User: The target is a putative XRE family transcriptional regulator from Streptococcus, possibly a single domain of it: MALDQFVAERIQTLRKDFHLTQEQLAEAAGLDVSSIAKIERGERSNIKVNTLEKIVDAFGLSMSTFFQQHVHDKDENASNDLSFEKFQKTLLRLSPEKRKEYLKLFEAIVNVESMQY

The starting binder is this nanobody: EVQLVESGGGLVQPGGSLTLSCAASGFISRPKFEAWYRQAPGKKRELVAGILGGRVTSYDDSVKGRFTISRDNAKNSVYLQMNSLRAEDTAVYYCARVVDRGFRGYVKVWGQGTLVTVSS

Computed backbone of the complex, before any changes:
Amino acid sequence: MALDQFVAERIQTLRKDFHLTQEQLAEAAGLDVSSIAKIERGERSNIKVNTLEKIVDAFGLSMSTFFQQHVHDKDENASNDLSFEKFQKTLLRLSPEKRKEYLKLFEAIVNVESMQY
Amino acid sequence: EVQLVESGGGLVQPGGSLTLSCAASGFISRPKFEAWYRQAPGKKRELVAGILGGRVTSYDDSVKGRFTISRDNAKNSVYLQMNSLRAEDTAVYYCARVVDRGFRGYVKVWGQGTLVTVSS
Repeated sequence: MALDQFVAERIQTLRKDFHLTQEQLAEAAGLDVSSIAKIERGERSNIKVNTLEKIVDAFGLSMSTFFQQHVHDKDENASNDLSFEKFQKTLLRLSPEKRKEYLKLFEAIVNVESMQY
Repeated sequence: EVQLVESGGGLVQPGGSLTLSCAASGFISRPKFEAWYRQAPGKKRELVAGILGGRVTSYDDSVKGRFTISRDNAKNSVYLQMNSLRAEDTAVYYCARVVDRGFRGYVKVWGQGTLVTVSS
């Protein structure tokens, strides 16, 4: 799926889940009344980063959450997700140098590229 | 963790007024969408009013002109002013907020509900 298509579909999914009209989301994002409708129809093949940031901010979400495939209440492995969250917090407590070293080691462990050869 | 507590429900006569409040506690990074829903006996929970970014409001057609949603940023609270109440407004009212949970996505957080009964 192309990035612009993913963004358009993601905006529509979130908007409907938040029970918002396209006009209400456009107003909240500080965009022209028709902007959300044009984006959702795929009439804008080149969405500016600033425009995307305004839309994501209007939802009150982080950019990372916007790009995730999970909407809400879809994660059947809640304990597993909590473990990832704890792991992330643990990594953030490390010095930047130590964190970089650990990430390189974890990449080496989980890197399946060598298994594909 | 975000916790929502509704208050202000009760018994009121037709044509009367009530103000519901929803207080939030706990960690809230960026609560942009907030809403009131209601659930009458034997019916699905339905949106009554929403507020996005503290200013963009929406209302179900059945309550337009009678209900007003608002937000007090200092108290981190959301209100529903209900005027000209009718028997069909009888329901349990729930507040909701969207909470961003990072890589876990987002969820709607619900309060426990407050009962509004409109009866002569």

What is the site like?

Model: It spans helices and loops of the target. Hydrophobic residues such as L14, F18, L20, F59 and L61 lie among polar ones such as H19, S62 and T65 and the acidic D17, D57 and E85. Numbering is sequential along each chain, with no antibody scheme. All structures and binding effects discussed here are computed predictions, not measurements. Each variant is compared with the template, meaning the best design so far.

User: What does the replacement D100E do in the binder's CDR3?

Model: The starting design has no reliable pose, so D100 has no assignable contacts. Predicted binding is essentially unchanged. Glutamate keeps the charge and adds reach, but the pose stays uncertain, so this says little about the position.

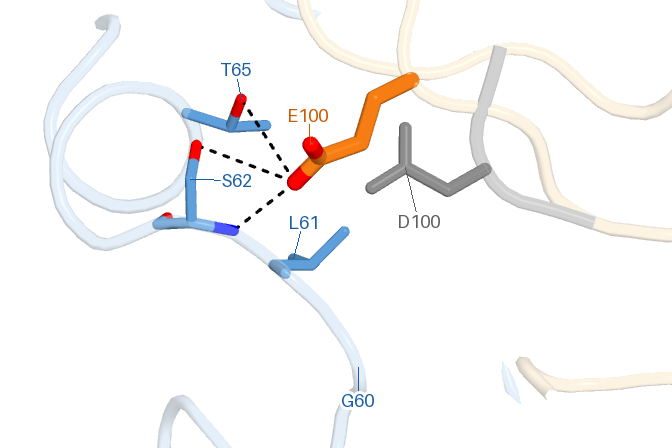
D100E is shown near target G60, L61, S62 and T65, with the old side chain gray, the new one orange and target residues blue. These views use one predicted model apiece and draw its polar contacts as dashes; the text goes by what most predictions agree on, which may be fewer bonds.

User: What about K32Y in CDR1?

Model: The partners of binder K32 are likewise unknown. Tyrosine is predicted to be tolerated, with no gain. Trading a positive charge for an aromatic ring leaves the complex unresolved.

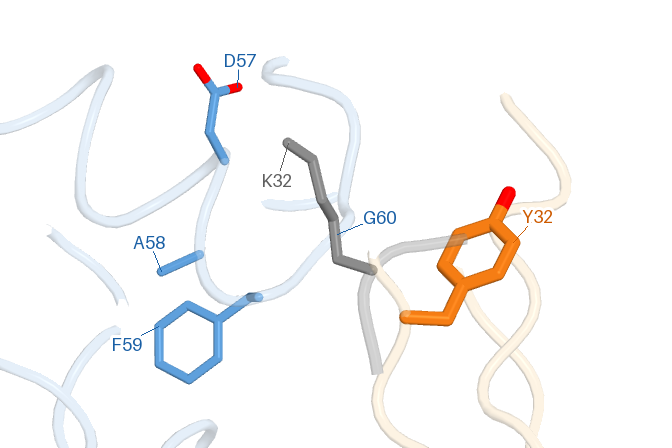
K32Y is shown with target D57, A58, F59 and G60.

User: And G105S in CDR3?

Model: Binder G105 cannot be reliably placed against the target either. This variant is expected to be a weaker binder. Serine may restrict the loop's shape, but there is no trustworthy pose to support that.

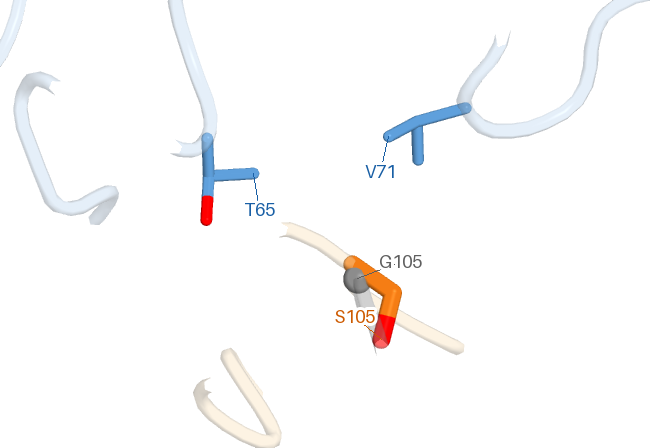
G105S appears near target T65 and V71, with the old binder laid onto the new pose.

User: How does K32G compare?

Model: Binder K32, in CDR1, still has no defined contacts. Glycine is predicted to strengthen binding. A credible pose now emerges, with G32 just grazing target F59 and G60. Since tyrosine makes no difference here, the benefit probably comes from less bulk or more backbone freedom, beyond simply losing the charge. This variant becomes the template.

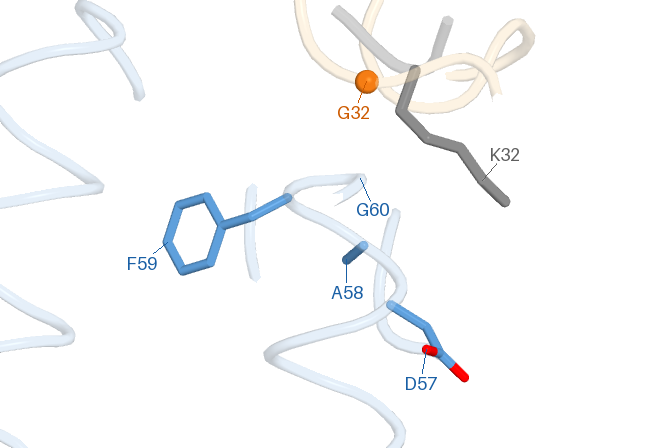
K32G is shown beside target D57, A58, F59 and G60.

User: What happens with Y106T?

Model: In the template's CDR3, Y106 rests against target L14, F18 and L61 and hydrogen-bonds to D17. The replacement is predicted to be damaging, and the pose becomes uncertain. Threonine retains a hydroxyl but is probably too short to cover this hydrophobic patch.

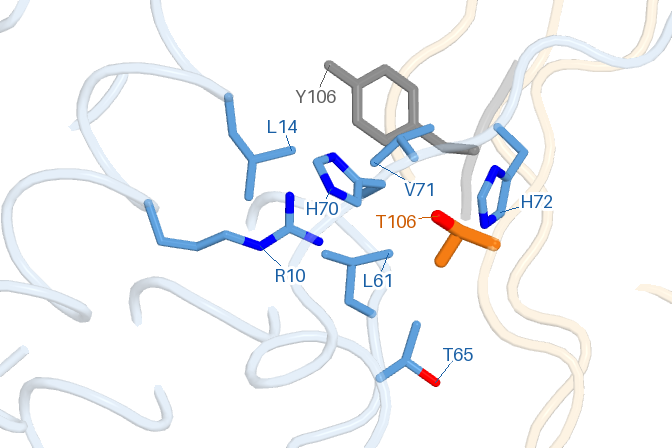
Y106T is shown among target residues including L14, L61, T65 and V71.

User: And F103W, in the same loop?

Model: Binder F103 uses its backbone to hydrogen-bond to target Q68. Predicted binding stays about level with tryptophan. The new ring lies against target F84 and E85, while the backbone bonds to Q68 from binder positions 102 and 103 disappear. The gains and losses may cancel.

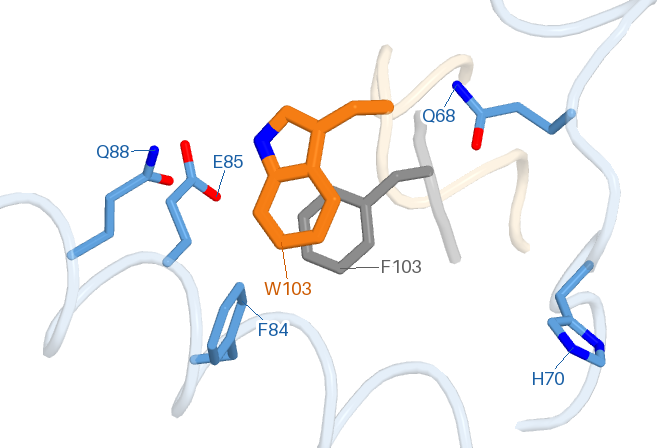
F103W is shown with target residues including Q68, F84 and E85.

User: What does R104V do next door?

Model: Binder R104 forms a salt bridge with target E85. Valine is predicted to be tolerated, without improving on the template. It contacts target F84 instead, and the backbone of binder T57 gains a hydrogen bond to target Q24. The salt bridge appears dispensable, or these contacts compensate for it.

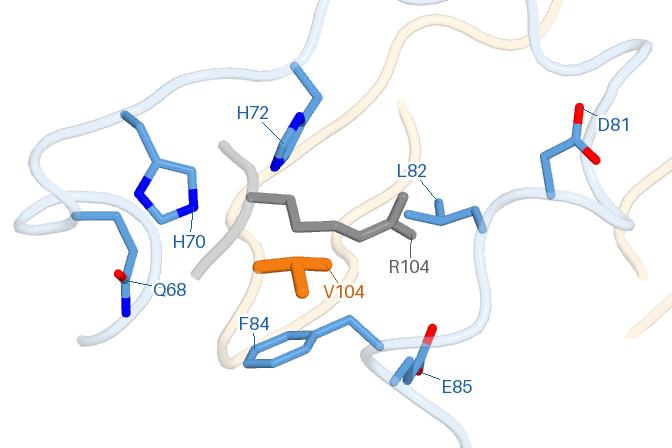
R104V is shown with target residues including H72, F84 and E85.

User: How about K108W?

Model: K108, late in the binder's CDR3, only brushes target D17 and H19. Tryptophan is predicted to be advantageous. It settles against target F18, and other contacts appear: binder F33 meets target H19, framework Y37 hydrogen-bonds to that histidine, and binder Y106 reaches target T65. A broad ring plausibly suits F18 better than a flexible, charged chain does. The template now carries K32G and K108W.

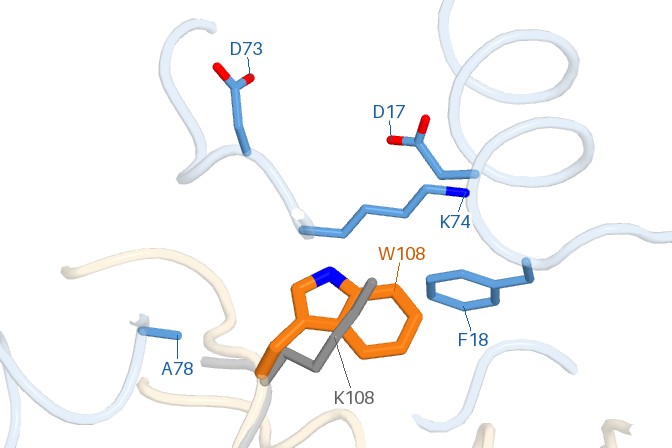
K108W appears near target D17, F18 and K74, with the old binder laid onto the new pose.

User: What is the effect of F103R?

Model: Binder F103 still makes its backbone bond to target Q68. No appreciable change in binding is predicted. Arginine only skims Q68, and with phenylalanine, tryptophan and arginine faring alike, this side chain seems to contribute little.

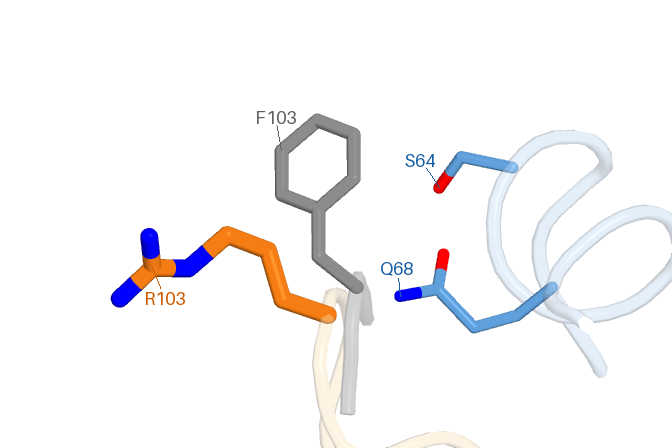
F103R is shown with target S64 and Q68.

User: What about L52Y in CDR2?

Model: Binder L52 nestles among target L20, A28, A58 and F59. Tyrosine is predicted to weaken binding. The pose shifts, leaving Y52 against target D57 and G60. Binder R30 loses its salt bridge to target D57, and target H19 loses its contact with binder F33 and its hydrogen bond with Y37. Instead, Y37 leans on H19 and bonds to the target F18 backbone, while binder L47 meets target L20. The larger, more polar ring probably cannot fit where leucine sits.

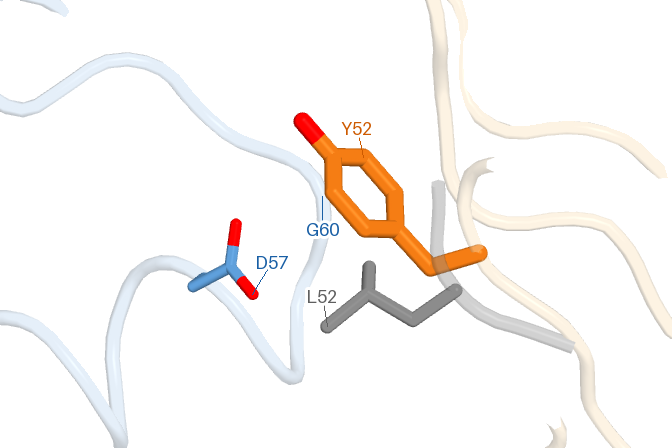
L52Y appears with target D57 and G60, with the old binder laid onto the new pose.

User: And R104Q in CDR3?

Model: In this template, R104 makes only glancing contact with target Q68. Glutamine is predicted to be neutral. It touches Q68 just as lightly, which, together with the valine result, suggests a permissive position.

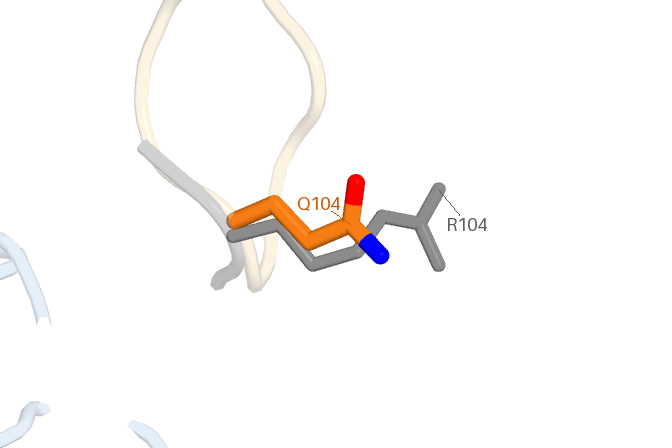
R104Q is shown with the old binder laid onto the new pose and no target residue close enough to draw.

User: What does D100G do?

Model: Binder D100 sits against target L61, S62 and T65, hydrogen-bonding to the S62 backbone and to the S62 and T65 side chains. The glycine variant is expected to be a far weaker binder, and it has no dependable pose. Removing the carboxylate likely removes a polar anchor for CDR3. The neutral D100E retains that group, although it belongs to a template whose pose is already uncertain.

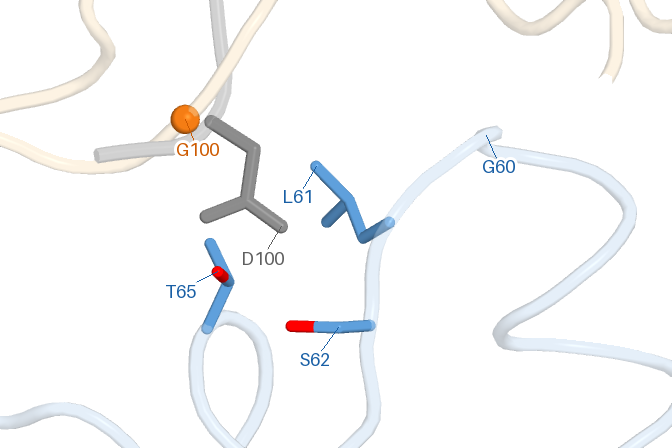
D100G is shown with target G60, L61, S62 and T65.

User: How does R30K fare?

Model: R30, in the binder's CDR1, pairs with the negative charge of target D57. Lysine is predicted to be tolerated, and the template stays as it is. K30 preserves the salt bridge and also contacts target G60, so either long, positive side chain seems to serve.

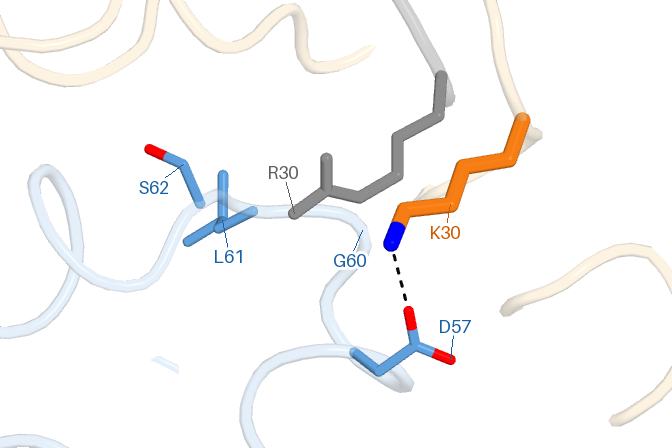
R30K is shown with target D57, G60, L61 and S62.

User: What does G105S do in the current template?

Model: Binder G105 lies just within reach of target T65 and Q68. Serine is again predicted to weaken binding. It grazes those residues plus target Q69 and H70, but packing is lost between binder F33, Y106 and W108 and target H19, T65 and F18, respectively. Binder R101 also comes close to the like-charged target K89. Even a small side chain here may disturb how the loop sits.

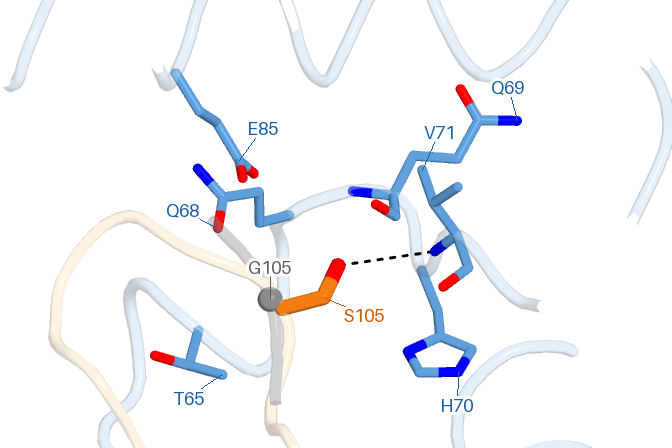
G105S appears near target T65, Q68, Q69 and H70, with the old binder laid onto the new pose.

User: And L52V in CDR2?

Model: Binder L52 covers target L20, A28, A58 and F59. With valine, a weaker binder is expected. V52 keeps L20 and A28 but misses A58 and F59, while binder F33 trades target H19 for L20. Valine seems too short and tyrosine too bulky, which points to a patch that selects for size as well as hydrophobicity.

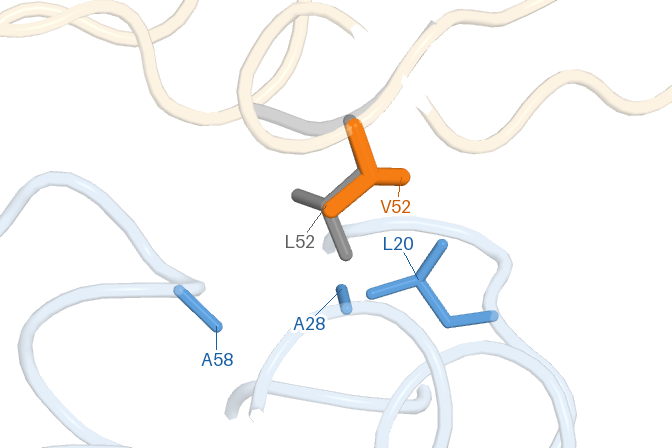
L52V appears with target L20, A28 and A58, with the old binder laid onto the new pose.

User: What about G105L in CDR3?

Model: Binder G105 has only its marginal contacts with target T65 and Q68. Leucine is predicted to be severely damaging, and no reliable pose remains. Those faint contacts cannot explain such a loss. Taken with serine, it suggests that the loop needs glycine's small size or unusual backbone angles.

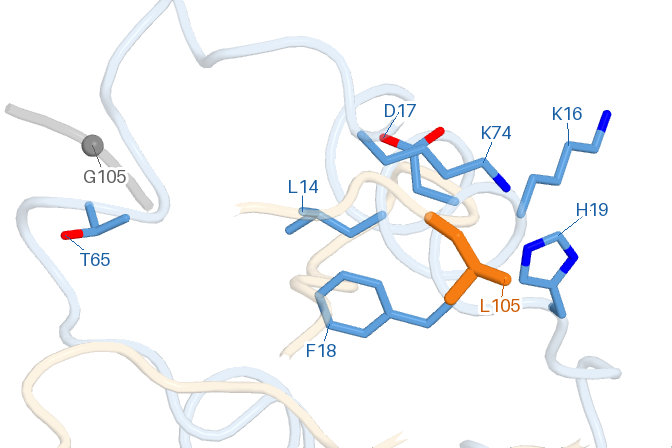
G105L appears with target residues including L14, D17 and F18, with the variant laid onto the earlier design's pose.

User: What happens with F33W in CDR1?

Model: Binder F33 lies against target F18 and H19. Tryptophan is predicted to strengthen binding greatly. W33 keeps only F18, but binder Y37 now packs against target H19, binder L52 reaches target F18, and binder S58 hydrogen-bonds to the H19 backbone. Meanwhile, L52 leaves target A28, and binder Y106 loses its hydrogen bond to target D17. The ring's own contacts do not explain the gain, which may come from its neighbours fitting better around F18 and H19. The replacement joins the template.

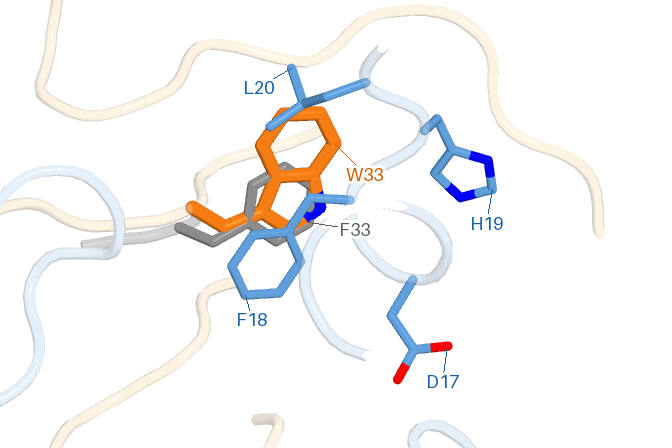
F33W is shown with target D17, F18, H19 and L20.

User: Which design is best overall?

Model: The variant carrying K32G, F33W and K108W ranks highest. It has a confidently modelled interface and is expected to be a far stronger binder than the start. Its sequence is: EVQLVESGGGLVQPGGSLTLSCAASGFISRPGWEAWYRQAPGKKRELVAGILGGRVTSYDDSVKGRFTISRDNAKNSVYLQMNSLRAEDTAVYYCARVVDRGFRGYVWVWGQGTLVTVSS

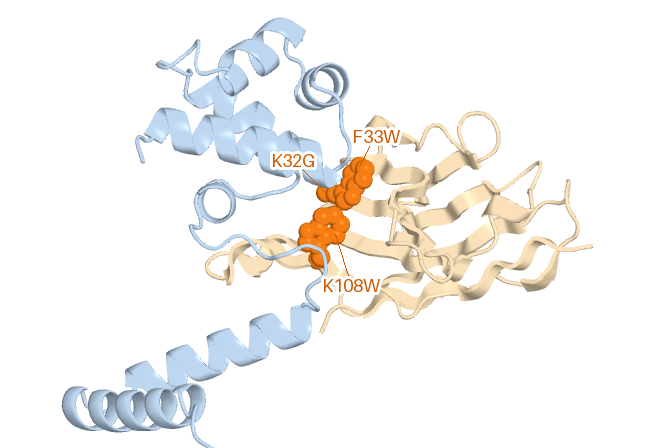
The whole final complex is shown with the target pale blue, the binder pale orange and the side chains that differ from the start as orange spheres.

User: What does this target want from a binder?

Model: The predictions favor hydrophobic cover around target F18, supplied by tryptophans at binder positions 33 and 108 and a leucine at 52 that also reaches target L20, A58 and F59. They favor tyrosine at 106 against target L14 and L61, and aspartate at 100 to hydrogen-bond with target S62 and T65. Arginine or lysine at 30 can pair with target D57. Binder Y37 and S58 engage target H19 in the model, although no variant tests them.

Glycine is preferred at binder positions 32 and 105, probably for room or backbone freedom, while 103 and 104 accept varied side chains. The changes to avoid, on these predictions, are adding a side chain at 105, removing the carboxylate at 100, giving up the ring at 106, and making 52 either shorter or bulkier.